User: The target is a helix-turn-helix domain-containing protein from Streptomyces: MDASTESPWLTVREVAQHYRVSTRTITRWVATGKIRSHRIGAGRLVRIHRSEIETEQQQQYLSEAS

The starting binder is an antibody Fv with a heavy and a light chain: VH: QVQLQESGPGLVKPSETLSLTCTVSGGSINNRFADWGWIRQPPGKGLEWIGSISHNGRTYYNPSLKSRVTISVDTSKNQFSLKMNSMTAADTAVYYCARQFHFLLPTESRLILFIFDYWGQGTLVTVSS VL: QSALTQPPSVSGAPGQRVAISCTGSSALFGSGFGVHWYQQLPRTAPKLLIYGSSKRPSGVPDRFSGSQSGTSASLVITGLQPEDEADYFCQSYDDSLNTAVFGTGTKVTVL

A model of the two together, with the target as the first chain:
Amino acid sequence: MDASTESPWLTVREVAQHYRVSTRTITRWVATGKIRSHRIGAGRLVRIHRSEIETEQQQQYLSEAS
Amino acid sequence: QVQLQESGPGLVKPSETLSLTCTVSGGSINNRFADWGWIRQPPGKGLEWIGSISHNGRTYYNPSLKSRVTISVDTSKNQFSLKMNSMTAADTAVYYCARQFHFLLPTESRLILFIFDYWGQGTLVTVSS
Amino acid sequence: QSALTQPPSVSGAPGQRVAISCTGSSALFGSGFGVHWYQQLPRTAPKLLIYGSSKRPSGVPDRFSGSQSGTSASLVITGLQPEDEADYFCQSYDDSLNTAVFGTGTKVTVL
Repeated sequence: MDASTESPWLTVREVAQHYRVSTRTITRWVATGKIRSHRIGAGRLVRIHRSEIETEQQQQYLSEAS
Repeated sequence: QVQLQESGPGLVKPSETLSLTCTVSGGSINNRFADWGWIRQPPGKGLEWIGSISHNGRTYYNPSLKSRVTISVDTSKNQFSLKMNSMTAADTAVYYCARQFHFLLPTESRLILFIFDYWGQGTLVTVSS
Repeated sequence: QSALTQPPSVSGAPGQRVAISCTGSSALFGSGFGVHWYQQLPRTAPKLLIYGSSKRPSGVPDRFSGSQSGTSASLVITGLQPEDEADYFCQSYDDSLNTAVFGTGTKVTVL
């Protein structure tokens, strides 16, 4: 790993800080599939890729119609 | 356009279990970005969120009601349901089902939660001996 | 649990401006959550009017507007019309309880 780069994986706490909500809220979002998570470090750690907090979502819940 | 319709009995005896079903039409209940909620309104009073279920079957409930409430989903029928045990007169209310949205704005650092954008017409449930 | 307080009623003549306040503890006005507003006409279900404090869904007239500052949110109706006579509820998210919380409701009367 080069010295200029840290992991692109975020903890639940870091994501909660980004959105200014409790970690409990982010844990619910992970559990309900709203924010995708990944397990790393022998499967013991829950991590969220930085793209989940950096990419503008095109989801317009209120405009969705079948 | 998504539409929701509640069905179930209008009268429940004290101590019995309320059972309601919400039928969703005009859209799939299996939507990653939507949750499906139950909300009630006692006559002449305000609104109380009961609980919700996600597309992957995860439930979450109002802590004040959690011990008596079960919400379930049947994706093959495009329906979700509410069971509430140990009904009392205080549970007399209009019960609504609703589609629940959360709106993500990652570049604005905003997470707008619990938007109820489509509602059923509601069903009055009376708890009476 | 924290409550969202609204005035029980407000009134105005057709064409006037009315404002409805929604106030509560700081736990209900956390950064980024947004306050939602619902209109409930007599004997009908609530209808989403404003979300995220100030955003209007498609089909809601621009005479309805919302704002949030500190531990207070406001819904403003300009050009008041007879069909605006309804109950209005604010709603927020309680991050400490991980729940939705609705306001006490305000009846708008058109004179």

Where do they meet?

Advisor: The antibody covers a helical patch around target Arg28, Trp29 and Thr32, the following loop with Lys34 and Arg36, and Tyr61 and Leu62 on a later helix. Numbering is sequential along each chain. All structures, and all calls on whether binding rises, falls or holds, are computed rather than measured. Each variant is built on and compared with the reference, the best design so far.

User: Is the light Asn98Arg variant predicted to hold onto the target as well as before?

Advisor: No, far less well. Asn98, in CDR-L3, rests against target Arg28, while the arginine variant has no reliable pose. Repulsion between the two positive charges is a plausible cause.

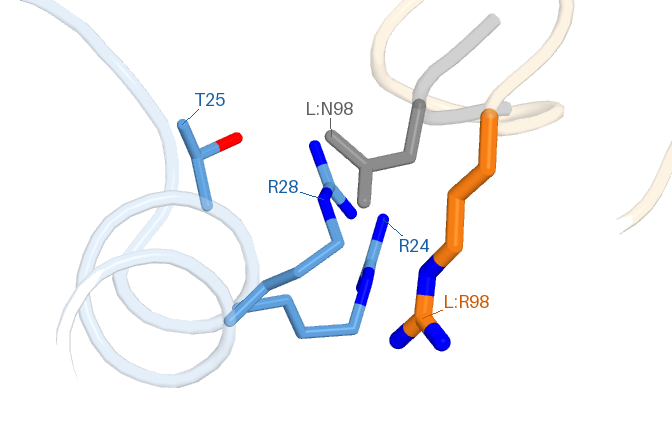
Light Asn98Arg near target Arg24, Thr25 and Arg28, with the old side chain gray, the new one orange and target residues blue. These views use one predicted model apiece and draw its polar contacts as dashes; the text counts only contacts that most of the models share.

User: Verdict on heavy Arg58Ile/His102Gly/Pro106Lys?

Advisor: Predicted beneficial, and this becomes the reference. In CDR-H2, Ile58 keeps the arginine's contact with target Thr32 but loses Ala31. In CDR-H3, Gly102 gives up most of the histidine's packing on target Trp29 and Lys34. Pro106 lies against target Ile53, Thr55 and Glu56, whereas Lys106 forms a salt bridge with Glu56 and a hydrogen bond to the Glu54 backbone. That charge pairing may help, but no substitution can be credited alone.

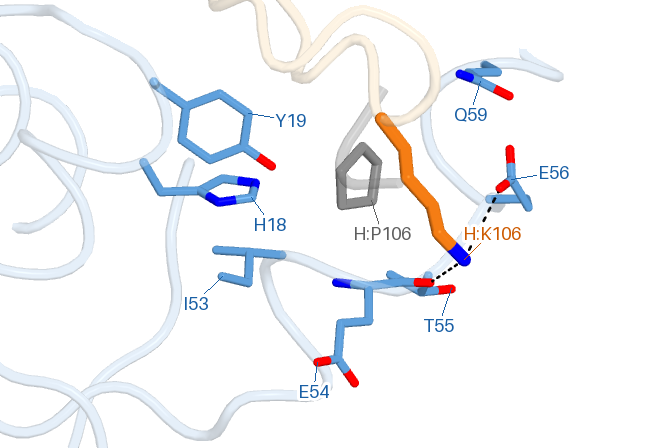
Heavy Pro106Lys with target His18, Ile53, Glu54, Thr55 and Glu56.

User: Claim: heavy Ala34Phe makes a better binder than the reference. Agree or disagree?

Advisor: Agree, it is predicted to bind better and is carried forward. Ala34, in CDR-H1, has no lasting contact, but phenylalanine reaches target Ala65, probably burying more nonpolar surface. The pose also shifts, bringing heavy Phe33 against target Glu64 and heavy Tyr60 onto target Thr32, so the gain may be partly indirect.

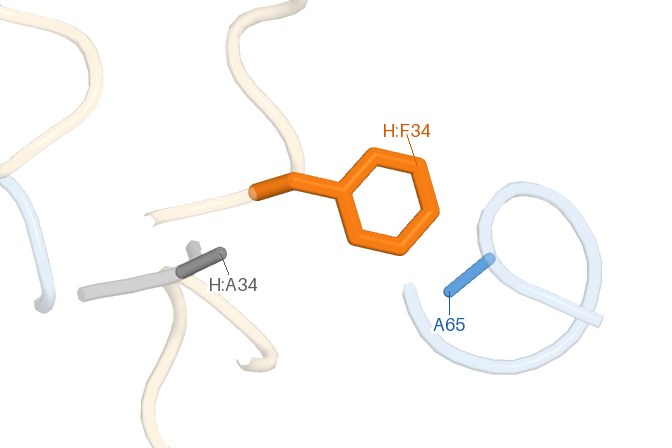
Heavy Ala34Phe beside target Ala65.

User: Does heavy Asn56Tyr/Phe103Tyr gain or lose affinity?

Advisor: It loses a great deal of predicted affinity. Asn56, in CDR-H2, hydrogen-bonds to the backbone of target Ala31; tyrosine lies against Arg36 instead. Phe103, in CDR-H3, nestles against target Tyr61, Leu62 and Ala65, while Tyr103 bonds to the Gln58 backbone in a shifted pose. The hydroxyl may suit that nonpolar patch poorly, though either substitution could be responsible.

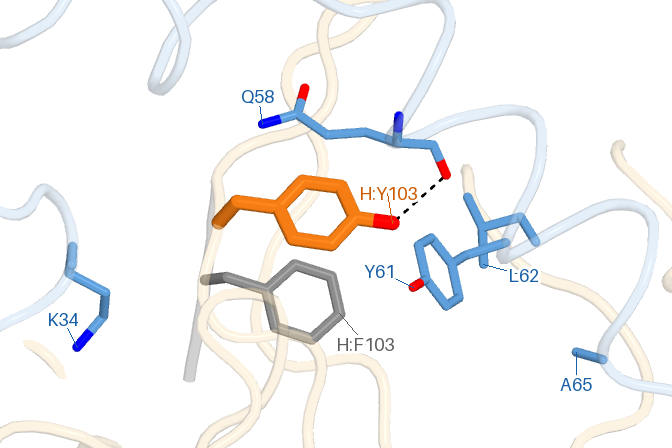
Heavy Phe103Tyr with target Gln58, Tyr61, Leu62 and Ala65.

User: If heavy Phe101Ile/Leu113Arg and light Asp95Ser were the only differences from the reference, would binding remain the same?

Advisor: No, it is expected to fall steeply, and no dependable pose emerges. In the reference, heavy Phe101 covers target Leu62 and Ala65, and heavy Leu113 sits against target Trp29 and Lys34. Light Asp95 hydrogen-bonds to target Thr25 and forms a salt bridge with Arg28. Removing an acid and adding a base near this positive surface probably both hurt.

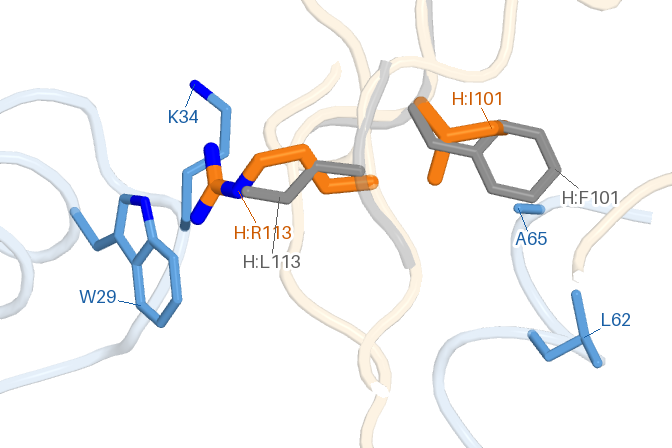
Heavy Leu113Arg and Phe101Ile overlaid near target Trp29, Lys34, Leu62 and Ala65.

User: Classify heavy Leu111Val/Leu113Arg with light Phe33Met: enhancing, neutral or detrimental?

Advisor: Detrimental to predicted affinity. The pose shifts, and heavy Val111 adds target Val21 and Trp29 to the leucine's Tyr19 contact. Heavy Arg113 still touches target Trp29 but trades Lys34 for Thr25 and comes close to the like-charged Arg28. In CDR-L1, methionine loses the phenylalanine's contact with target Trp29. Repulsion and lost aromatic packing may outweigh what valine adds.

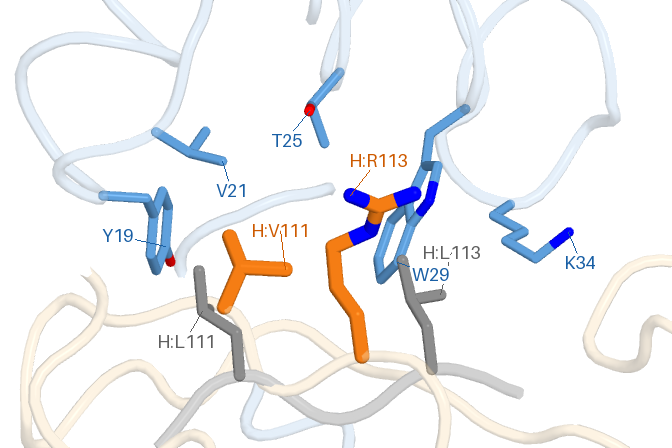
Heavy Leu111Val and Leu113Arg with target Tyr19, Val21, Thr25, Trp29 and Lys34.

User: Does the heavy Gly102Thr variant still hold on as well?

Advisor: Yes, about as well in the prediction, so the reference stays. Glycine only grazes target Gly33 and Lys34, while threonine presses against Trp29 and Lys34 in a different pose. The contacts do not explain why this brings no gain.

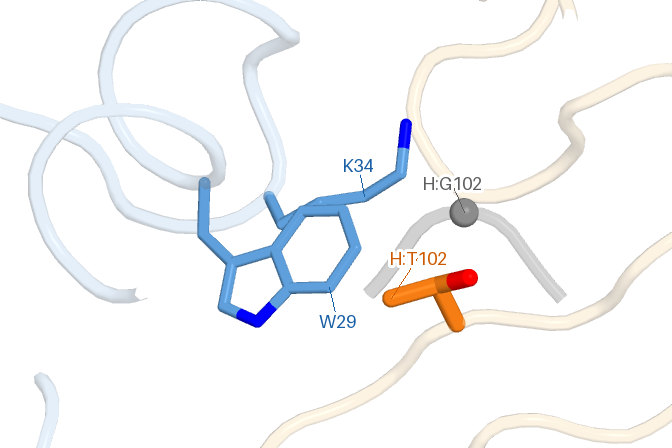
Heavy Gly102Thr superposed beside target Trp29 and Lys34.

User: Verdict on heavy Arg32Lys/Asn56Thr with light Asn98Gln?

Advisor: Detrimental, as modelled. Heavy Lys32, like the arginine, puts a positive charge near target Arg36. Heavy Thr56 keeps the bond to the target Ala31 backbone and adds contact with Thr32. Light Gln98 stays on target Arg28 and gains a bond to Thr25. None of that looks harmful, so the cost may lie elsewhere: light Tyr93 loses its bond to target Trp29, and heavy Phe101 leaves target Ala65.

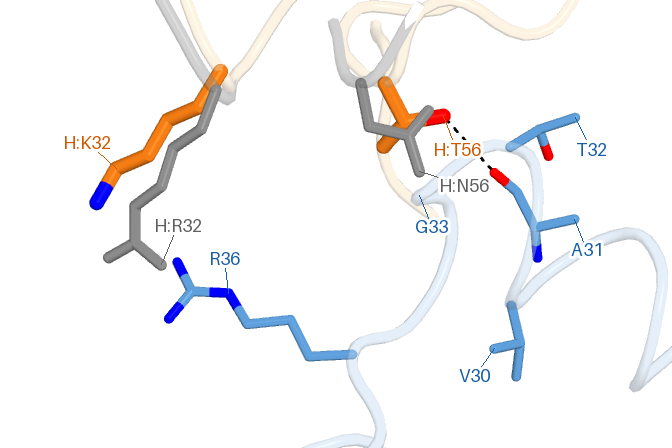
Heavy Asn56Thr and Arg32Lys with target Ala31, Thr32, Gly33 and Arg36.

User: Claim: heavy Phe103Ile binds better than the reference. Agree?

Advisor: Disagree; predicted binding is worse. Phenylalanine spans target Tyr61, Leu62 and Ala65, but isoleucine only brushes Trp29 and Gln58. The pose shifts, and heavy Lys106 loses a backbone bond to target Gln58. Being hydrophobic seems insufficient here; the patch probably favors a broad, flat ring.

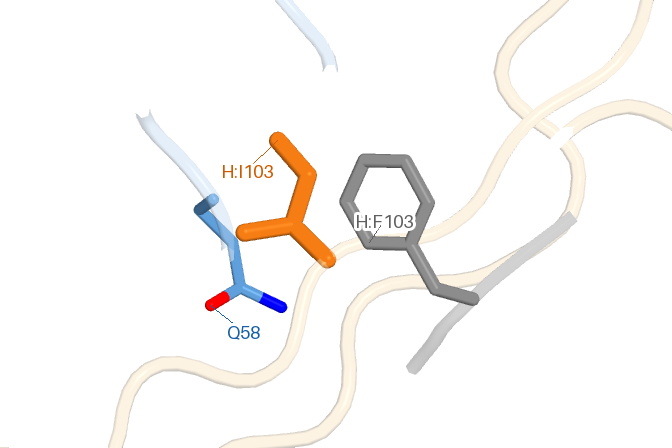
Heavy Phe103Ile superposed beside target Gln58.

User: Explain whether light Tyr93Gln gains or loses affinity.

Advisor: It loses heavily in computed affinity. Tyr93, in CDR-L3, hydrogen-bonds to target Arg28 and Trp29, and with glutamine no convincing pose is found. Glutamine can form such bonds too, but presumably lacks the reach and rigid ring to place them.

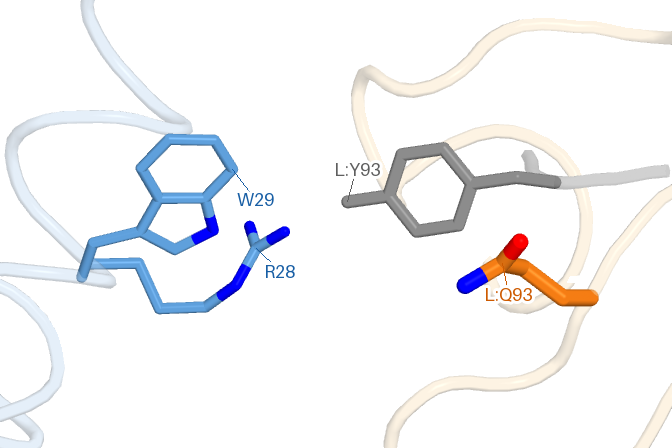
Light Tyr93Gln with target Arg28 and Trp29.

User: With only heavy Ser54Gly/Leu105Ser/Asp117Phe changed, would binding remain the same?

Advisor: No, it is predicted to drop sharply. Glycine removes the contact of Ser54, in CDR-H2, with target Thr32. In CDR-H3, Leu105 lies along target Gln58 and Leu62, whereas serine scarcely reaches that helix. Phe117 meets target Ala65 more fully than aspartate does, but heavy Phe34 loses that same partner. The lost packing probably outweighs the gain.

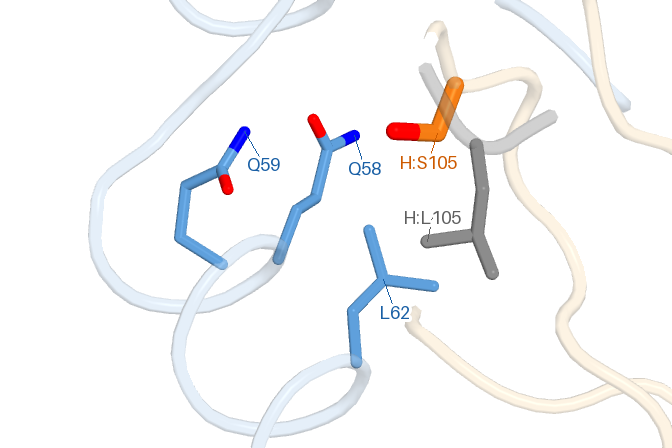
Heavy Leu105Ser with target Gln58, Gln59 and Leu62.

User: How would you classify heavy Leu104Phe with light Tyr51Trp/Asp95Gly?

Advisor: Strongly detrimental in the prediction, with no trustworthy pose. Heavy Leu104 fits among target Tyr19, Trp29 and Ile35, and its backbone bonds to that of Lys34. Light Tyr51, a framework residue, touches target Leu62. Larger rings may crowd either spot, and light Gly95 cannot keep the salt bridge to target Arg28.

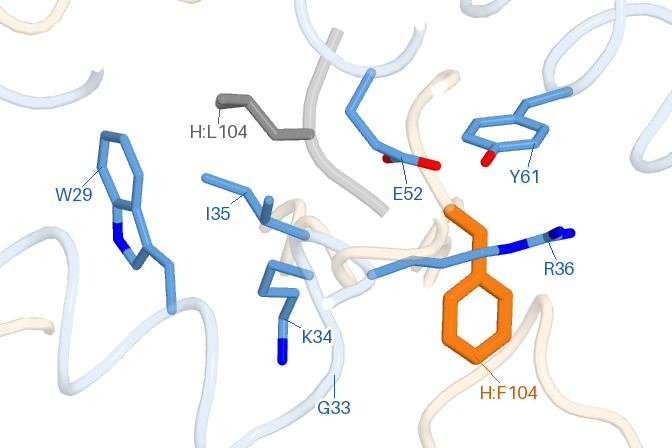
Heavy Leu104Phe overlaid near target Trp29, Lys34 and Ile35.

User: Does heavy Arg99Gln/Phe101Leu/Leu104Phe hold on as well as the reference?

Advisor: No, its predicted hold is far weaker. Gln99 loses the arginine's faint contact with target Ala65, and Leu101 meets Tyr61 instead of Leu62 and Ala65. Phe104 keeps the leucine's three packing partners, but its backbone bonds to target Gln58 rather than Lys34. Heavy Phe33 and Phe34 lose their usual contacts too, suggesting a disturbed fit along the later helix.

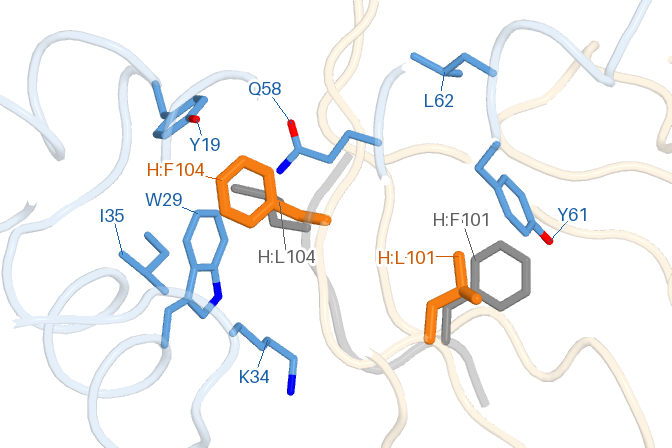
Heavy Leu104Phe and Phe101Leu with target Tyr19, Trp29, Ile35, Tyr61 and Leu62.

User: Verdict on heavy Ile58Val/Tyr60Phe/Leu104Phe?

Advisor: Predicted to be very detrimental, with no settled pose. In CDR-H2, Ile58 and Tyr60 both rest on target Thr32. Valine is shorter, and phenylalanine lacks the hydroxyl for bonding to target Lys34. Phe104 again accompanies a large loss, which suggests a poor fit among target Tyr19, Trp29 and Ile35 without isolating it.

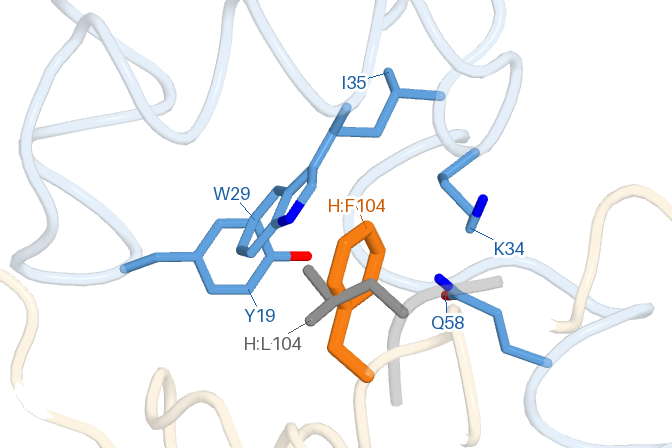
Heavy Leu104Phe with target Tyr19, Trp29, Lys34 and Ile35.

User: Claim: heavy Phe33Tyr with light Asn98Gly beats the reference. Agree or disagree?

Advisor: Agree; modelled binding improves, and this is the new reference. Heavy Tyr33 keeps the phenylalanine's contacts with target Tyr61 and Glu64, while light Gly98 largely withdraws from target Arg28. A hydroxyl may suit the polar surroundings, or glycine may ease the loop's fit, but the contacts show no clear cause.

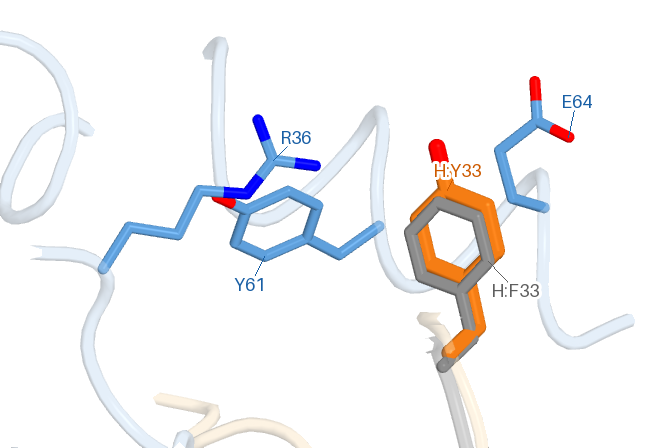
Heavy Phe33Tyr with target Arg36, Tyr61 and Glu64.

User: Does heavy Tyr33Asn/Leu104Tyr/Leu113Thr gain or lose affinity?

Advisor: It is predicted to lose a lot, and it adopts a different pose. Asn33 gives up target Tyr61 and Glu64. Tyr104 retains only target Tyr19, losing Trp29, Ile35 and the backbone bond to Lys34. Thr113 hardly reaches target Trp29. All three are more polar than what they replace, which probably weakens the nonpolar packing.

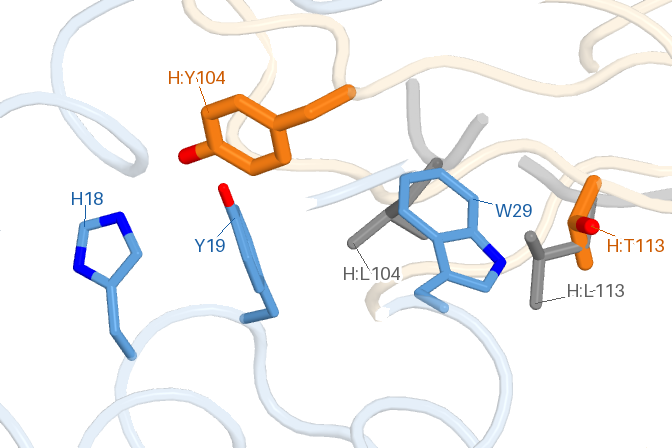
Heavy Leu104Tyr and Leu113Thr superposed near target His18, Tyr19 and Trp29.

User: If heavy Tyr33Phe/Gly102Asp were the only difference, would binding remain the same?

Advisor: No, it is expected to decrease. Unlike glycine, Asp102 forms a salt bridge with target Arg28 and hydrogen bonds to Trp29. But the pose shifts: Phe33 lies on target Gln60 instead of Tyr61 and Glu64, and heavy Phe34 leaves target Ala65. The new bonds apparently do not repay that rearrangement.

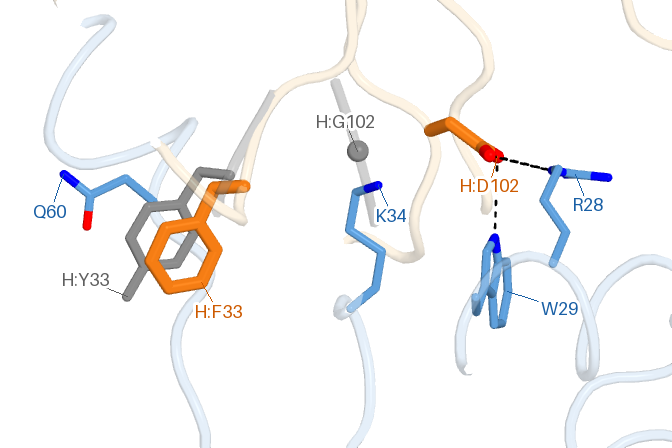
Heavy Tyr33Phe and Gly102Asp superposed near target Arg28, Trp29, Lys34 and Gln60.

User: Is light Phe33Tyr enhancing, neutral or detrimental?

Advisor: Neutral in predicted affinity, so the reference stays. Both rings lie against target Trp29, and the hydroxyl finds no evident partner.

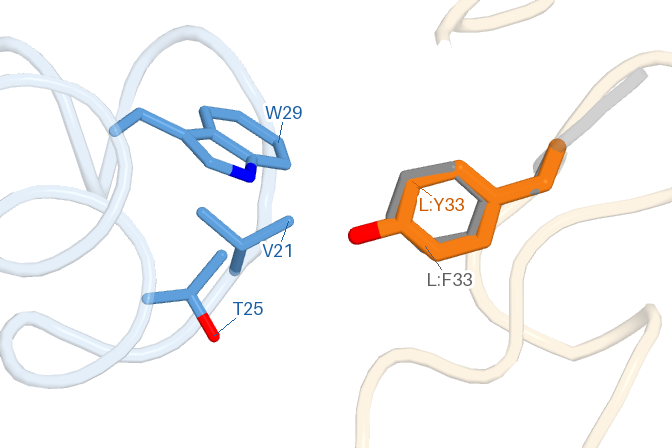
Light Phe33Tyr with target Val21, Thr25 and Trp29.

User: Which design is best overall?

Advisor: The one carrying heavy Phe33Tyr/Ala34Phe/Arg58Ile/His102Gly/Pro106Lys and light Asn98Gly, which has a confidently modelled interface and is predicted to bind far better than the start: VH: QVQLQESGPGLVKPSETLSLTCTVSGGSINNRYFDWGWIRQPPGKGLEWIGSISHNGITYYNPSLKSRVTISVDTSKNQFSLKMNSMTAADTAVYYCARQFGFLLKTESRLILFIFDYWGQGTLVTVSS VL: QSALTQPPSVSGAPGQRVAISCTGSSALFGSGFGVHWYQQLPRTAPKLLIYGSSKRPSGVPDRFSGSQSGTSASLVITGLQPEDEADYFCQSYDDSLGTAVFGTGTKVTVL

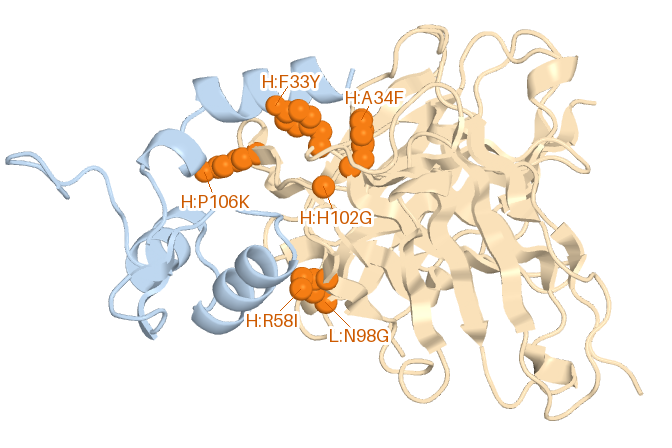
The whole final complex, with the target pale blue, the binder pale orange and side chains that differ from the start as orange spheres.

User: What does this target want from a binder?

Advisor: The predictions favor nonpolar packing on two patches. Around target Tyr19, Trp29 and Ile35, that means leucines at heavy 104 and 113, with phenylalanine or tyrosine at light 33. Along target Tyr61 to Ala65, it means aromatic rings at heavy 33, 34, 101 and 103.

Polar contacts border these patches. Light Tyr93 bonds to target Arg28 and Trp29, light Asp95 pairs with target Arg28, and heavy Asp35 and Tyr60 engage target Lys34. Heavy 102 tolerates glycine or threonine, and the best design has glycine at light 98.

The predictions disfavor new positive charge near target Arg28, rings at heavy 104, and smaller or more polar replacements for the packing residues. Single substitutions support heavy Phe34, heavy Phe103, light Tyr93 and avoiding arginine at light 98; most other preferences come from combined changes and are less certain.